# Computed effects of VH and VL edits at an RNase H type-1 domain surface

## Sequences and binding site

The target was an RNase H type-1 domain-containing protein from the Patescibacteria group; domains of this family typically cut the RNA strand of RNA-DNA hybrids. The binder was an antibody Fv, a VH and a VL domain, with residues numbered sequentially along each chain.

Target sequence: MKKIIIYTDGGSRNNPGIAGAGVFISDEKGNELKKAKKFLGIQTNNWAEYEALIIGLEKAKGLLGSEIGNTEVEVRMDSQLIVRQINGEYRVKEPSLFQQFVKVNNLKVNFPHIQFVHIPRAENKEADRLANEAMDAK

Starting design: VH: EVQLVESGGGLVQPGGSLRLSCAASGFTVSDYPIHWVRQAPGKGLEWVASIRTIGNVTSYADSVKGRFTISADTSKNTAYLQMNSLRAEDTAVYYCARDRGSIFSYSPLYLAYWGQGTLVTVSS VL: DIQMTQSPSSLSASVGDRVTITCRASQSYSNNLAWYQQKPGKAPKLLIYSVDLLASGVPSRFSGSRSGTDFTLTISSLQPEDFATYYCQQYYFNHVTFGQGTKVEIK

The two are predicted to dock like this:
């Protein structure tokens, strides 16, 4: 079965503050398949993290097309909070995140073989770089 | 109260077939993945199969793939394990179990609720 | 494939002792790891999920941690009711693997 890895990172300077999203999609050997970045305006860190995840899932869906059913999709994030919320281990209590949380859950339906994992920040360098580039270009 | 009750175990000859049932109460099988885990006498735990009825997603351990079929009947709130081409190494207590997770989240397999088990003995 | 090597296979300890049990993953890993307790003739009971989250009703003397590829279950002060076999379990893309088990015996 084919496998891809989606790295996402969202961040905000001053929380809330200037925010950006970064997405890096690779194959299991680390070869780039897709990358994206987006300036998010003034947002919180957690809002930016969710938006990066949404962008990552949307780009992966477009990238995979008809292969989505035969592809293992591993989403890697350096936010343990968001990973645990998506995995049903923590509740989402912040109202400003409810719409994003619902959107993530709707997107997950397209991926029959998906999992979300927490990684150390040092292992999320490409997504972090893209998020910072988005913030810096503002 | 969440309960899982296995039935259908017994003695069967090698090459034979058997169907196990897992009757669920306190929740709807369409809302949570159902799993089968077996334990050979004096041995450790071995995951066998899982089903998530939403999306009709099934998974099997390599040791049973092609021989066992997991299914569910939502009208009876029951999951099943159809075991064909049985071998001596399939002898075990078979547990059904439910994931701890939430219907909102695709949770990893953390088996919070277990039945009492049903014994399958494959012997000539 | 990811293999989980659980150690020790058995241990003996006295009431009040600190006990540690380790599962080591053979390669890259996630935090999708759980610990189960099983007493003779009973179904397993979930103790810890997602490395360090206590399941409902589990005493606080149980804890979990991770260091690199090593996942650890700790019982801070062993009680008579903790005599049991303990299993780790990893989940990775519909592959579920249990460790081989650790039997904890009270001296």
């Amino acid at each position: 079965m084919k496998k891809i890895i989606i790295y996402t990172d969202g961040g905000s300077r001053n929380n809330p503050g200037i925010a950006g999203a970064g997405v890096f999609i690779s194959d299991e050997k680390g070869n780039e398949l897709k990358k994206a970045k987006k300036f998010l305006g003034i947002q919180t860190n957690n809002w930016a993290e969710y938006e990066a995840l949404i962008i990552g899932l949307e780009k992966a869906k477009g990238l995979l097309g008809s292969e989505i059913g035969n592809t293992e999709v591993e989403v890697r994030m350096d936010s343990q909070l968001i990973v645990r919320q998506i995995n049903g281990e923590y509740r989402v209590k912040e109202p400003s995140l409810f719409q994003q949380f619902v959107k993530v859950n709707n997107l997950k339906v397209n991926f029959p073989h998906i999992q979300f994992v927490h990684i150390p920040r040092a292992e999320n360098k490409e997504a972090d770089r893209l998020a910072n580039e988005a913030m810096d270009a503002k | 109260e969440v309960q899982l009750v296995e039935s259908g175990g017994g003695l069967v000859q090698p090459g034979g077939s058997l169907r196990l049932s897992c009757a669920a109460s306190g929740f709807t099988v369409s809302d949570y993945p159902i799993h089968w885990v077996r334990q050979a006498p004096g041995k450790g735990l071995e995951w066998v199969a899982s089903i998530r009825t939403i999306g009709n997603v099934t998974s099997y351990a390599d040791s049973v793939k092609g021989r066992f079929t997991i299914s569910a009947d939502t009208s009876k709130n029951t999951a099943y394990l159809q075991m064909n081409s049985l071998r001596a190494e399939d002898t075990a207590v078979y547990y059904c179990a439910r994931d701890r997770g939430s219907i909102f989240s695709y949770s990893p397999l953390y088996l919070a609720y277990w039945g009492q088990g049903t014994l399958v003995t494959v012997s000539s | 494939d990811i293999q989980m090597t659980q150690s020790p296979s058995s241990l003996s300890a006295s009431v009040g002792d600190r006990v540690t049990i380790t599962c080591r993953a053979s390669q890259s890993y996630s935090n999708n790891l759980a610990w189960y307790q099983q007493k003779p003739g009973k179904a397993p009971k979930l103790l810890i999920y997602s490395v360090d989250l206590l399941a409902s009703g589990v005493p606080s003397r149980f804890s979990g941690s991770r260091s690199g590829t090593d996942f650890t279950l700790t019982i801070s002060s062993l009680q008579p009711e903790d005599f049991a076999t303990y299993y780790c379990q990893q989940y990775y893309f519909n592959h579920v693997t249990f460790g081989q088990g650790t039997k904890v015996e009270i001296k």

The structures and all effects on binding described here were computed by a structure prediction model, and none were measured.

In the starting model, the two domains covered a surface made of helices, strands and the loops between them. CDR-H3 of VH lay along helix residues of the target: Tyr106 packed on Lys108, Pro108 packed on Asn87, and the Ser107 side chain hydrogen-bonded to the backbone of Asn87. CDR-L2 of VL faced the target's Arg84 and Glu89. Ser50 hydrogen-bonded to both, Asp52 formed a salt bridge with Arg84, and Leu53 packed on Arg84. CDR-L3 of VL lay over the strands, where Phe93 packed against a broad patch from Lys3 to Gln115 and Tyr92 hydrogen-bonded to Lys3 and Glu74. In CDR-L1, Ser30 packed on Val117.

Each step below edited the best design so far, which at the outset was the starting design.

## CDR-H3 and CDR-L3 over the helix and strands

Step 1 combined VH Tyr106Leu, VL Leu53Tyr and VL Tyr92Phe. The original Tyr106 packed on the target's Lys108, Leu53 on Arg84, and Tyr92 hydrogen-bonded to Lys3 and Glu74. Predicted binding was much weaker, and the edits were dropped. The model placed none of the new side chains with confidence, so their contacts could not be read. The phenylalanine at 92 had no hydroxyl with which to replace the lost hydrogen bonds, which may have contributed, but the three effects could not be separated.

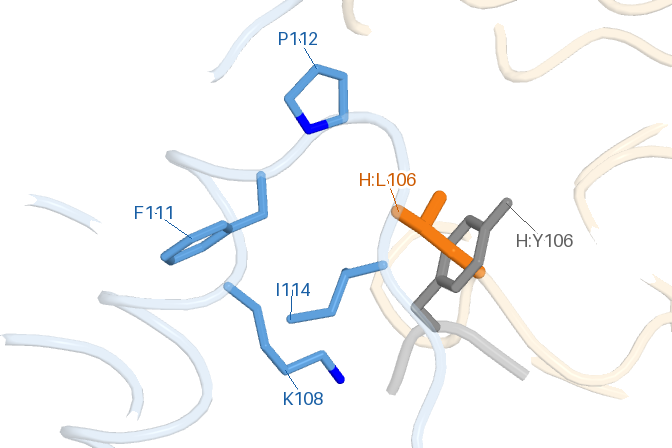
VH Tyr106Leu laid onto the earlier design's pose, near target residues Lys108, Phe111, Pro112 and Ile114; the old side chain is gray, the new one orange and the target's residues blue. The close-ups each come from a single predicted structure, whose polar contacts are dashed; some don't hold up in repeat predictions, and the text doesn't count them.

Step 2 brought together VH Ser107Gly, VL Tyr49Phe and VL Phe93Tyr. Ser107 held the backbone of the target's Asn87 through its side chain, and Tyr49 made slight contact with Glu89. Phe93 packed on Lys3, Glu72, Val73, Glu74, His113, Ile114 and Gln115, and its backbone hydrogen-bonded to Gln115. The outcome was much weaker predicted binding, so the best design so far was kept. No reliable placement emerged for the edited residues. Glycine has no side chain to hold Asn87, and tyrosine put a polar group into a largely packed position; either could have hurt.

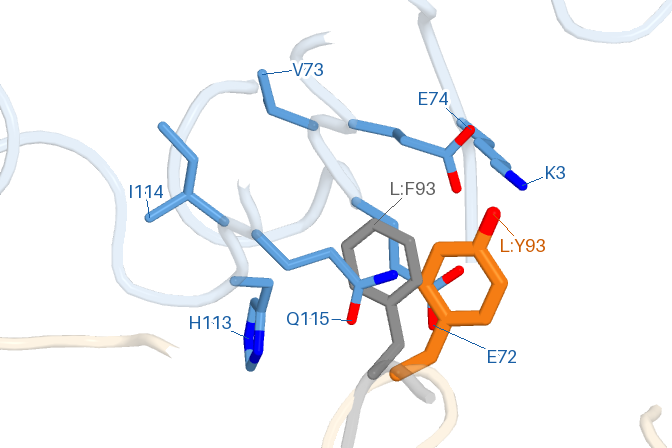
VL Phe93Tyr laid onto the earlier design's pose, with target residues Lys3, Glu72, Val73, Glu74, His113, Ile114 and Gln115.

In step 3 the edits were VH Tyr106Asn, in place of the tyrosine packed on the target's Lys108, and VL Tyr92Leu, in place of the tyrosine hydrogen-bonded to Lys3 and Glu74. Predicted binding was essentially unchanged, and neither edit was carried forward. Asn106 made only light contact with Lys108 and Ile114, Leu92 only grazed Gln115, and VL Ser30 lost its packing on Val117. The contacts looked poorer than the outcome, and they did not explain why binding was predicted to hold.

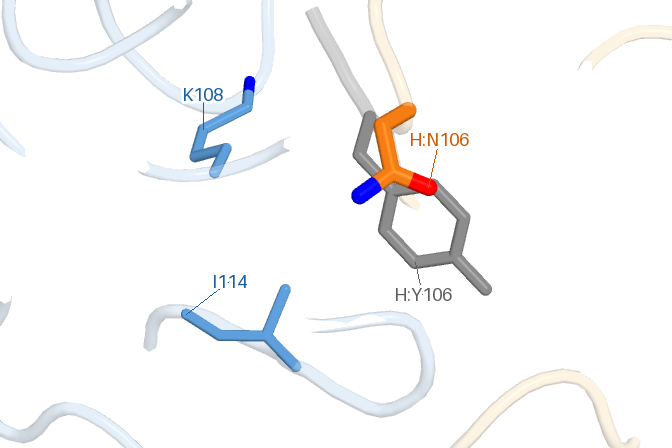
VH Tyr106Asn beside target residues Lys108 and Ile114.

## CDR-L2 and CDR-L3 around Arg84 and the strands

Step 4 paired VH Phe104Tyr with VL Leu53Tyr. Phe104 had lightly touched the target's Asn105 and Lys108, while Leu53 had packed on Arg84. With both changed, predicted binding was much weaker, and the design reverted. Neither tyrosine settled into a trustworthy position. Leu53Tyr had now appeared in two heavily weakened combinations, which made it suspect, perhaps because the larger, more polar side chain fitted poorly beside Arg84. It was never tested alone, however.

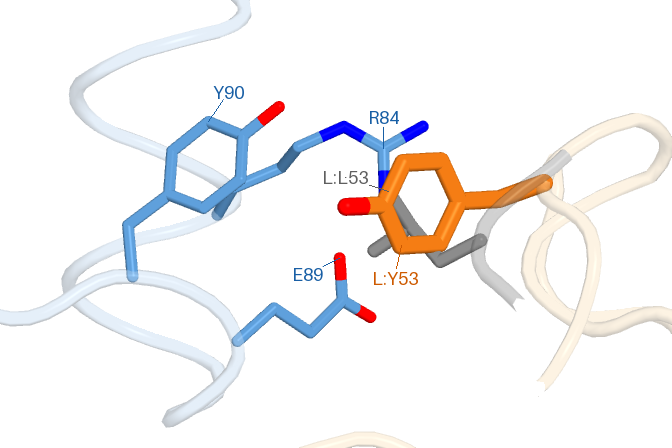
VL Leu53Tyr near target residues Arg84, Glu89 and Tyr90.

Step 5 changed two VL residues, Ser50Asp and Tyr91Asn. Ser50 had hydrogen-bonded to the target's Arg84 through its backbone and to Glu89 through its side chain; Tyr91 had only brushed Gln115. Much weaker predicted binding followed, and both edits were discarded. The new residues had no dependable pose. A likely contributor was charge, since aspartate would bring a negative group towards the negative Glu89, although the asparagine at 91 could not be excluded.

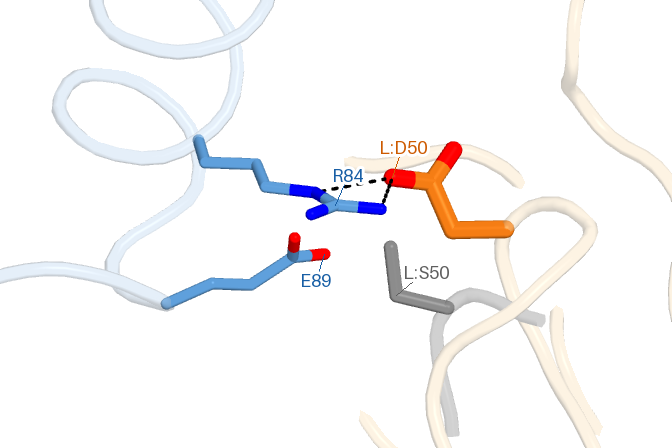
VL Ser50Asp with target residues Arg84 and Glu89.

Step 6 was a single edit, VL Phe93Trp, at the residue packed across Lys3, Glu72, Val73, Glu74, His113, Ile114 and Gln115 of the target. Predicted binding was much weaker, and phenylalanine stayed. Here the loss belonged to this one edit. The tryptophan was not confidently positioned, but its greater bulk may have been too much for the space that phenylalanine filled.

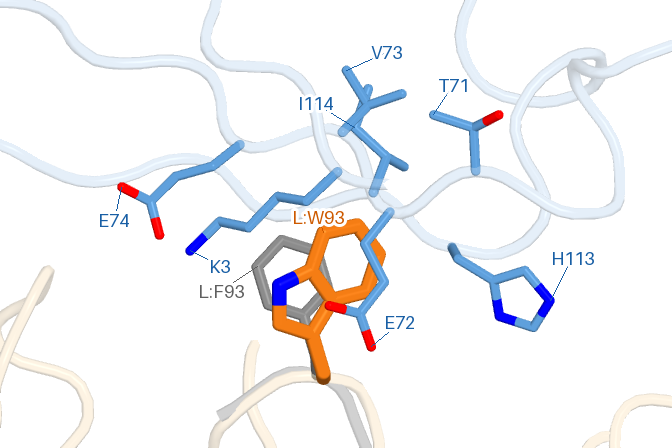
VL Phe93Trp laid onto the earlier design's pose, with target residues Lys3, Thr71, Glu72, Val73, Glu74, His113 and Ile114.

## CDR-H3 position 106 and CDR-L3 position 91

Step 7 joined VH Tyr106Phe to VL Tyr91Gly. The first replaced the tyrosine packed on the target's Lys108, the second a tyrosine in slight contact with Gln115. Predicted binding was stronger, and both edits were carried forward. Phe106 lightly touched Pro112, and Gly91 still skimmed Gln115. The larger shift came in CDR-L1, where Tyr29 now packed on Arg76 and Ile119 and hydrogen-bonded to Glu123. In exchange, Ser107 lost its hydrogen bond to the Asn87 backbone and Ser30 its packing on Val117. The new Tyr29 contacts may account for the gain, but it could not be assigned to either edit.

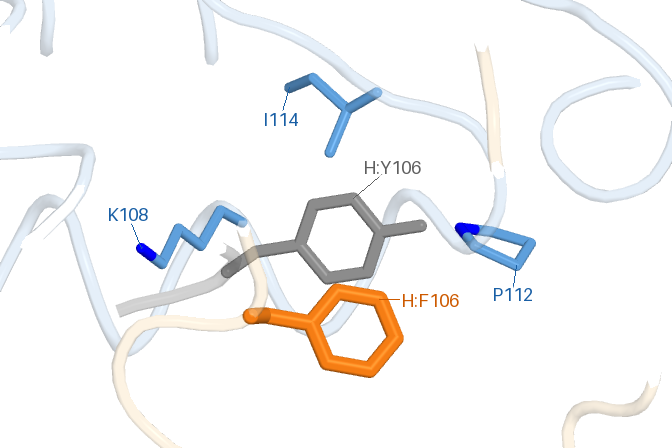
VH Tyr106Phe near target residues Lys108, Pro112 and Ile114.

## CDR-L2 and the end of CDR-H3 around Arg84 and Glu89

Step 8 comprised VH Pro108Ile, VH Tyr110Trp and VL Ser50Thr. Pro108 packed on the target's Asn87, Tyr110 made slight contact with Glu89, and Ser50 hydrogen-bonded to Arg84 and Glu89. Predicted binding was much weaker, and the step 7 design remained the best so far. Ile108 held no steady contact with the target, whereas Trp110 packed on Glu89 and Thr50 kept both hydrogen bonds while also packing on Glu89. The lost contact at 108 was the only visible deficit at the edited positions, and it seemed small for so large a drop.

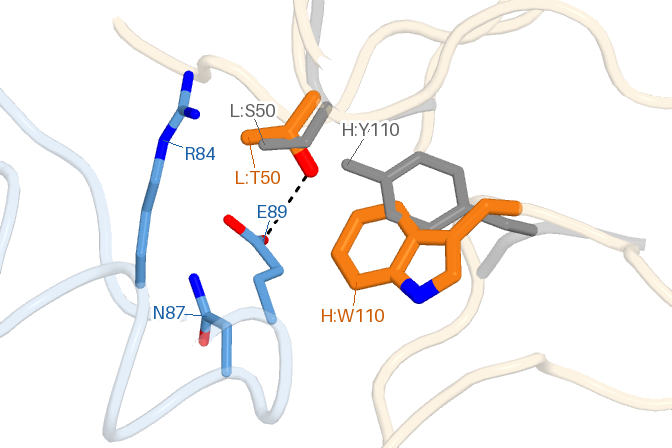
VL Ser50Thr and VH Tyr110Trp near target residues Arg84, Asn87 and Glu89.

Step 9 tested VL Asp52Ser alone, at the residue forming a salt bridge with the target's Arg84. Much weaker predicted binding resulted, and aspartate was retained. Serine had no confident placement. It carries no charge, so it could not have restored the salt bridge, which is the probable reason for the loss.

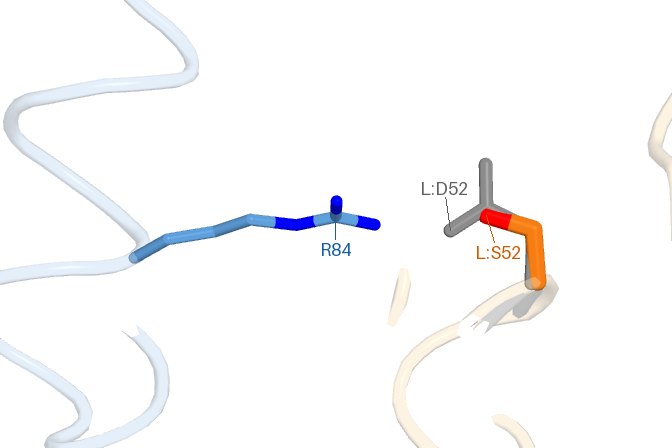
VL Asp52Ser laid onto the earlier design's pose, with target residue Arg84.

In step 10, VL Asp52Leu was combined with VH Ser105Arg and VH Tyr110Phe. Asp52 again supplied the salt bridge to Arg84; Ser105 lightly touched the target's Asn87, Gly88 and Lys108, and Tyr110 touched Glu89. Predicted binding was much weaker, and all three edits were dropped. None of the replacements was reliably placed. Leucine removed the charge at 52, while arginine put a bulky positive group near the positive Lys108, so at least two plausible causes overlapped.

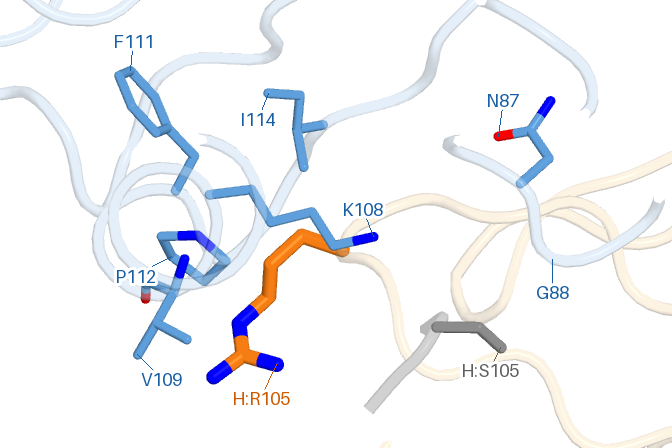
VH Ser105Arg laid onto the earlier design's pose, with target residues Asn87, Gly88, Lys108, Val109, Phe111, Pro112 and Ile114.

Step 11 returned to the Arg84 salt bridge with VL Asp52Gln as the only edit. Once more predicted binding was much weaker, and Asp52 stayed. The glutamine had no trustworthy pose. Being polar but uncharged, it suggested that polarity alone did not suffice opposite Arg84, in keeping with the serine result.

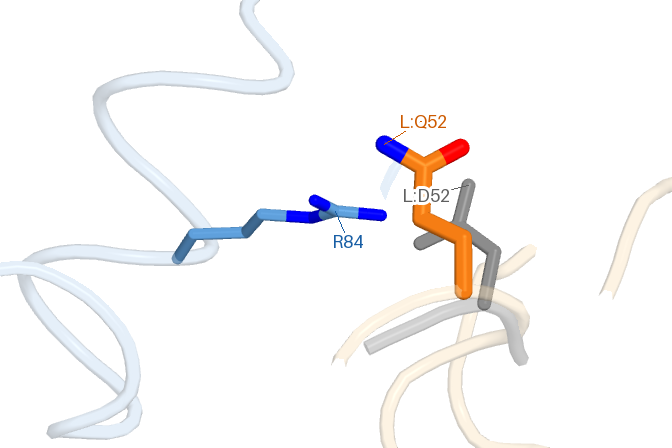
VL Asp52Gln with target residue Arg84.

## CDR-H3 positions 105 and 110

Step 12 made one edit, VH Ser105Ala, where serine had lightly touched the target's Asn87, Gly88 and Lys108. Predicted binding was stronger, and alanine was carried forward. The backbone of Ala105 now hydrogen-bonded to Lys108. A small side chain without a polar group may have suited this close approach, and the gain belonged to this edit alone.

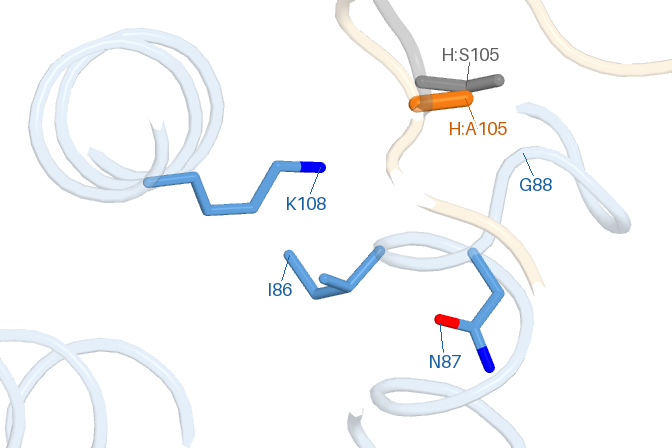
VH Ser105Ala near target residues Ile86, Asn87, Gly88 and Lys108.

Step 13 isolated VH Tyr110Trp, at a tyrosine in slight contact with the target's Glu89. Predicted binding was weaker, and the step 12 design was kept. Trp110 packed on Glu89, apparently a fuller contact than before, so the contacts did not explain the loss. The same edit may have added to the drop in step 8.

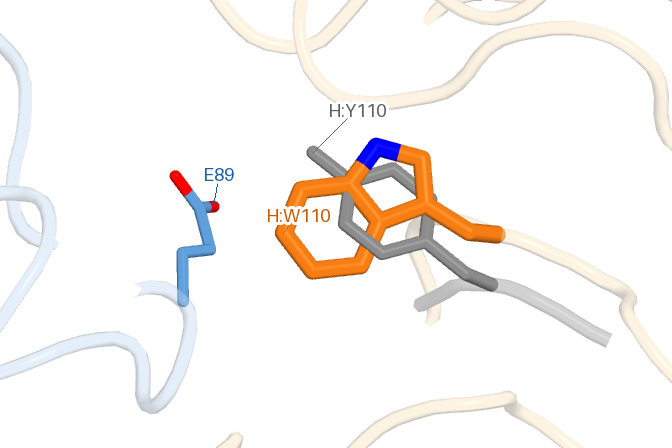
VH Tyr110Trp beside target residue Glu89.

## CDR-L3 position 93 on the strands

Step 14 tried VL Phe93Leu alone, at the residue spread over the target's Lys3, Glu72, Val73, Glu74, His113, Ile114 and Gln115. Predicted binding was much weaker, and the edit was rejected. Leu93 kept its backbone hydrogen bond to Gln115 but packed only on Lys3. Nearby, Gly91 gained a backbone hydrogen bond to Gln115, and Tyr92 both packed on and hydrogen-bonded to Glu74. Against that, Asn94 lost its hydrogen bonds to His113 and the Pro112 backbone, and VH Pro108 its packing on Asn87. The smaller, non-aromatic side chain probably covered too little of the patch.

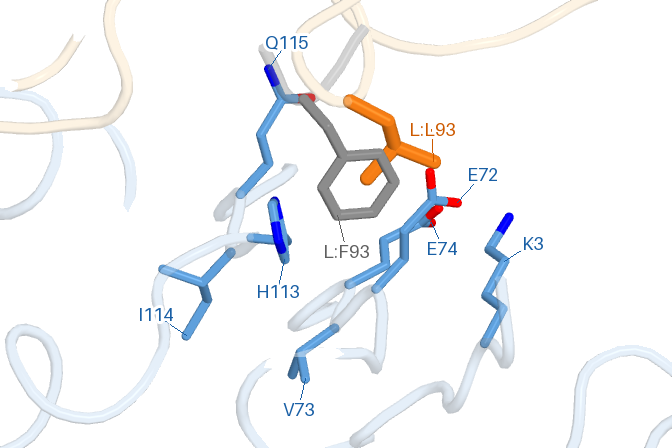
VL Phe93Leu with target residues Lys3, Glu72, Val73, Glu74, His113, Ile114 and Gln115.

## CDR-H3 and CDR-L1 across the helix and strands

Step 15 combined VH Phe106Asn and VH Tyr110Val. In the best design so far, Phe106 packed on the target's Lys108 and Ile114, and Tyr110 lightly touched Glu89. Predicted binding was much weaker, and neither edit was kept. Both new residues lacked a confident pose. Asparagine is smaller and more polar than phenylalanine, which may have cost packing, but valine at 110 could also have contributed.

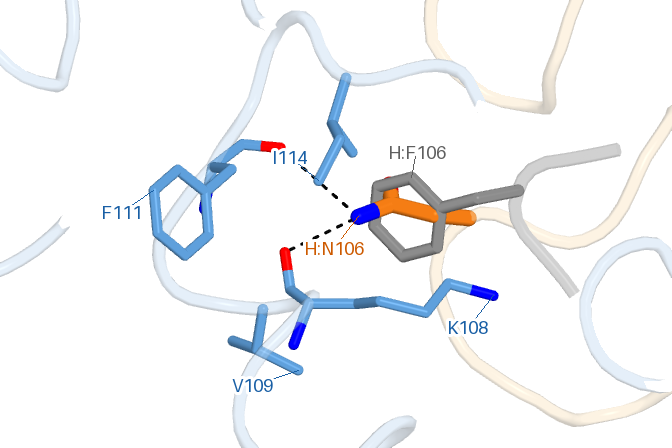
VH Phe106Asn near target residues Lys108, Val109, Phe111 and Ile114.

Step 16 grouped VH Ser107Ile with VL Tyr29Phe and VL Asn31Arg. At this stage Ser107 lightly touched the target's Asn87, Tyr29 had no lasting contact, and Asn31 brushed Gln80 and His118. The result was much weaker predicted binding, and the design was left as it was. With no dependable positions for the new side chains, the contacts offered no explanation. Isoleucine did remove the hydroxyl near Asn87, but the other two edits were equally open to blame.

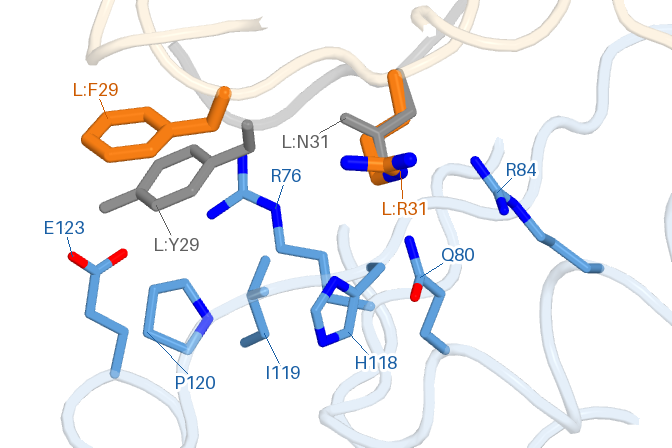
VL Tyr29Phe and Asn31Arg laid onto the earlier design's pose, with target residues Arg76, Gln80, Arg84, His118, Ile119, Pro120 and Glu123.

Step 17 joined VH Ser107Thr, VH Pro108Val and VL Ser30Thr. Ser107 lightly touched the target's Asn87, Pro108 packed on that same residue, and Ser30 lightly touched Val117. Predicted binding was stronger, and all three edits were carried forward. Thr107 hydrogen-bonded to Asn87 and packed on Ile114 and Phe116; Val108 preserved the packing on Asn87, while Thr30 had no steady contact. Elsewhere, Tyr110 gained a hydrogen bond to Glu89 and Tyr29 packed on Val117, though Leu53 no longer packed on Glu89. Threonine's pairing of a hydroxyl with a methyl group fitted its mixed contacts at 107, but the gain was shared by three edits.

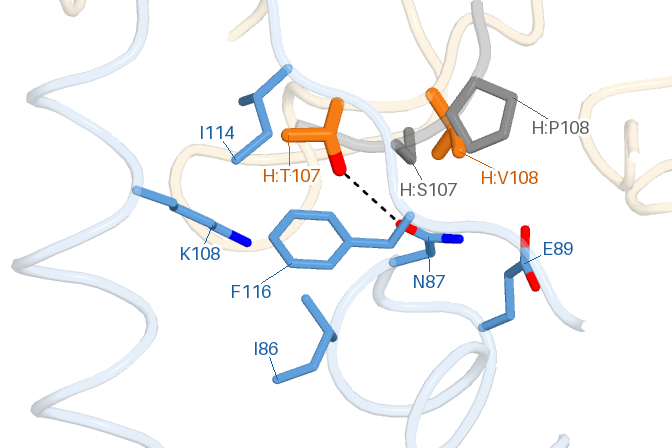
VH Ser107Thr and Pro108Val near target residues Ile86, Asn87, Glu89, Lys108, Ile114 and Phe116.

## The best design overall

The design from step 17 was the best overall, with much stronger predicted binding than the starting design. It carried VH Ser105Ala, Tyr106Phe, Ser107Thr and Pro108Val, and VL Ser30Thr and Tyr91Gly.

Final design: VH: EVQLVESGGGLVQPGGSLRLSCAASGFTVSDYPIHWVRQAPGKGLEWVASIRTIGNVTSYADSVKGRFTISADTSKNTAYLQMNSLRAEDTAVYYCARDRGSIFAFTVLYLAYWGQGTLVTVSS VL: DIQMTQSPSSLSASVGDRVTITCRASQSYTNNLAWYQQKPGKAPKLLIYSVDLLASGVPSRFSGSRSGTDFTLTISSLQPEDFATYYCQQGYFNHVTFGQGTKVEIK

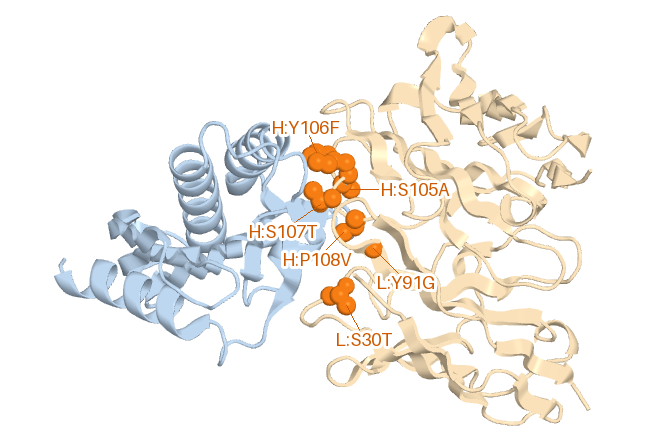
The whole final complex, with the target pale blue, the binder pale orange and the side chains that differ from the start shown as orange spheres.

## What this target wants from a binder

The predictions favored two anchors in VL most clearly. Opposite the target's Arg84, position 52 needed a negative charge: serine and glutamine each failed alone, and leucine failed in a combination. Over the strands, position 93 needed phenylalanine. Tryptophan and leucine were each much weaker alone, and tyrosine was no better in company. Serine at 50 served the Arg84 and Glu89 corner, and leucine at 53 packed beside it. Aspartate at 50 and tyrosine at 53 are best avoided, though both were seen only alongside other edits.

In VH, the predictions favored a compact CDR-H3 against the target's helix. Alanine at 105 was supported by a single edit. Phenylalanine at 106, threonine at 107 and valine at 108 arrived in successful groups, so their separate worth remained unsettled. Asparagine at 106 was neutral in one combination and much weaker in another, so its effect may depend on context. At 110, tyrosine was preferred to tryptophan, even though tryptophan packed on Glu89.

CDR-L1 offered a supporting contact through Tyr29, which in the final model packed on Arg76, Val117, Ile119 and Glu123 and hydrogen-bonded to Glu123. Broadly, the predictions favored matching charge at Arg84, keeping a well-sized aromatic ring on the strands, and keeping the helix-facing loop small and partly nonpolar. They also showed that an added contact does not guarantee stronger predicted binding.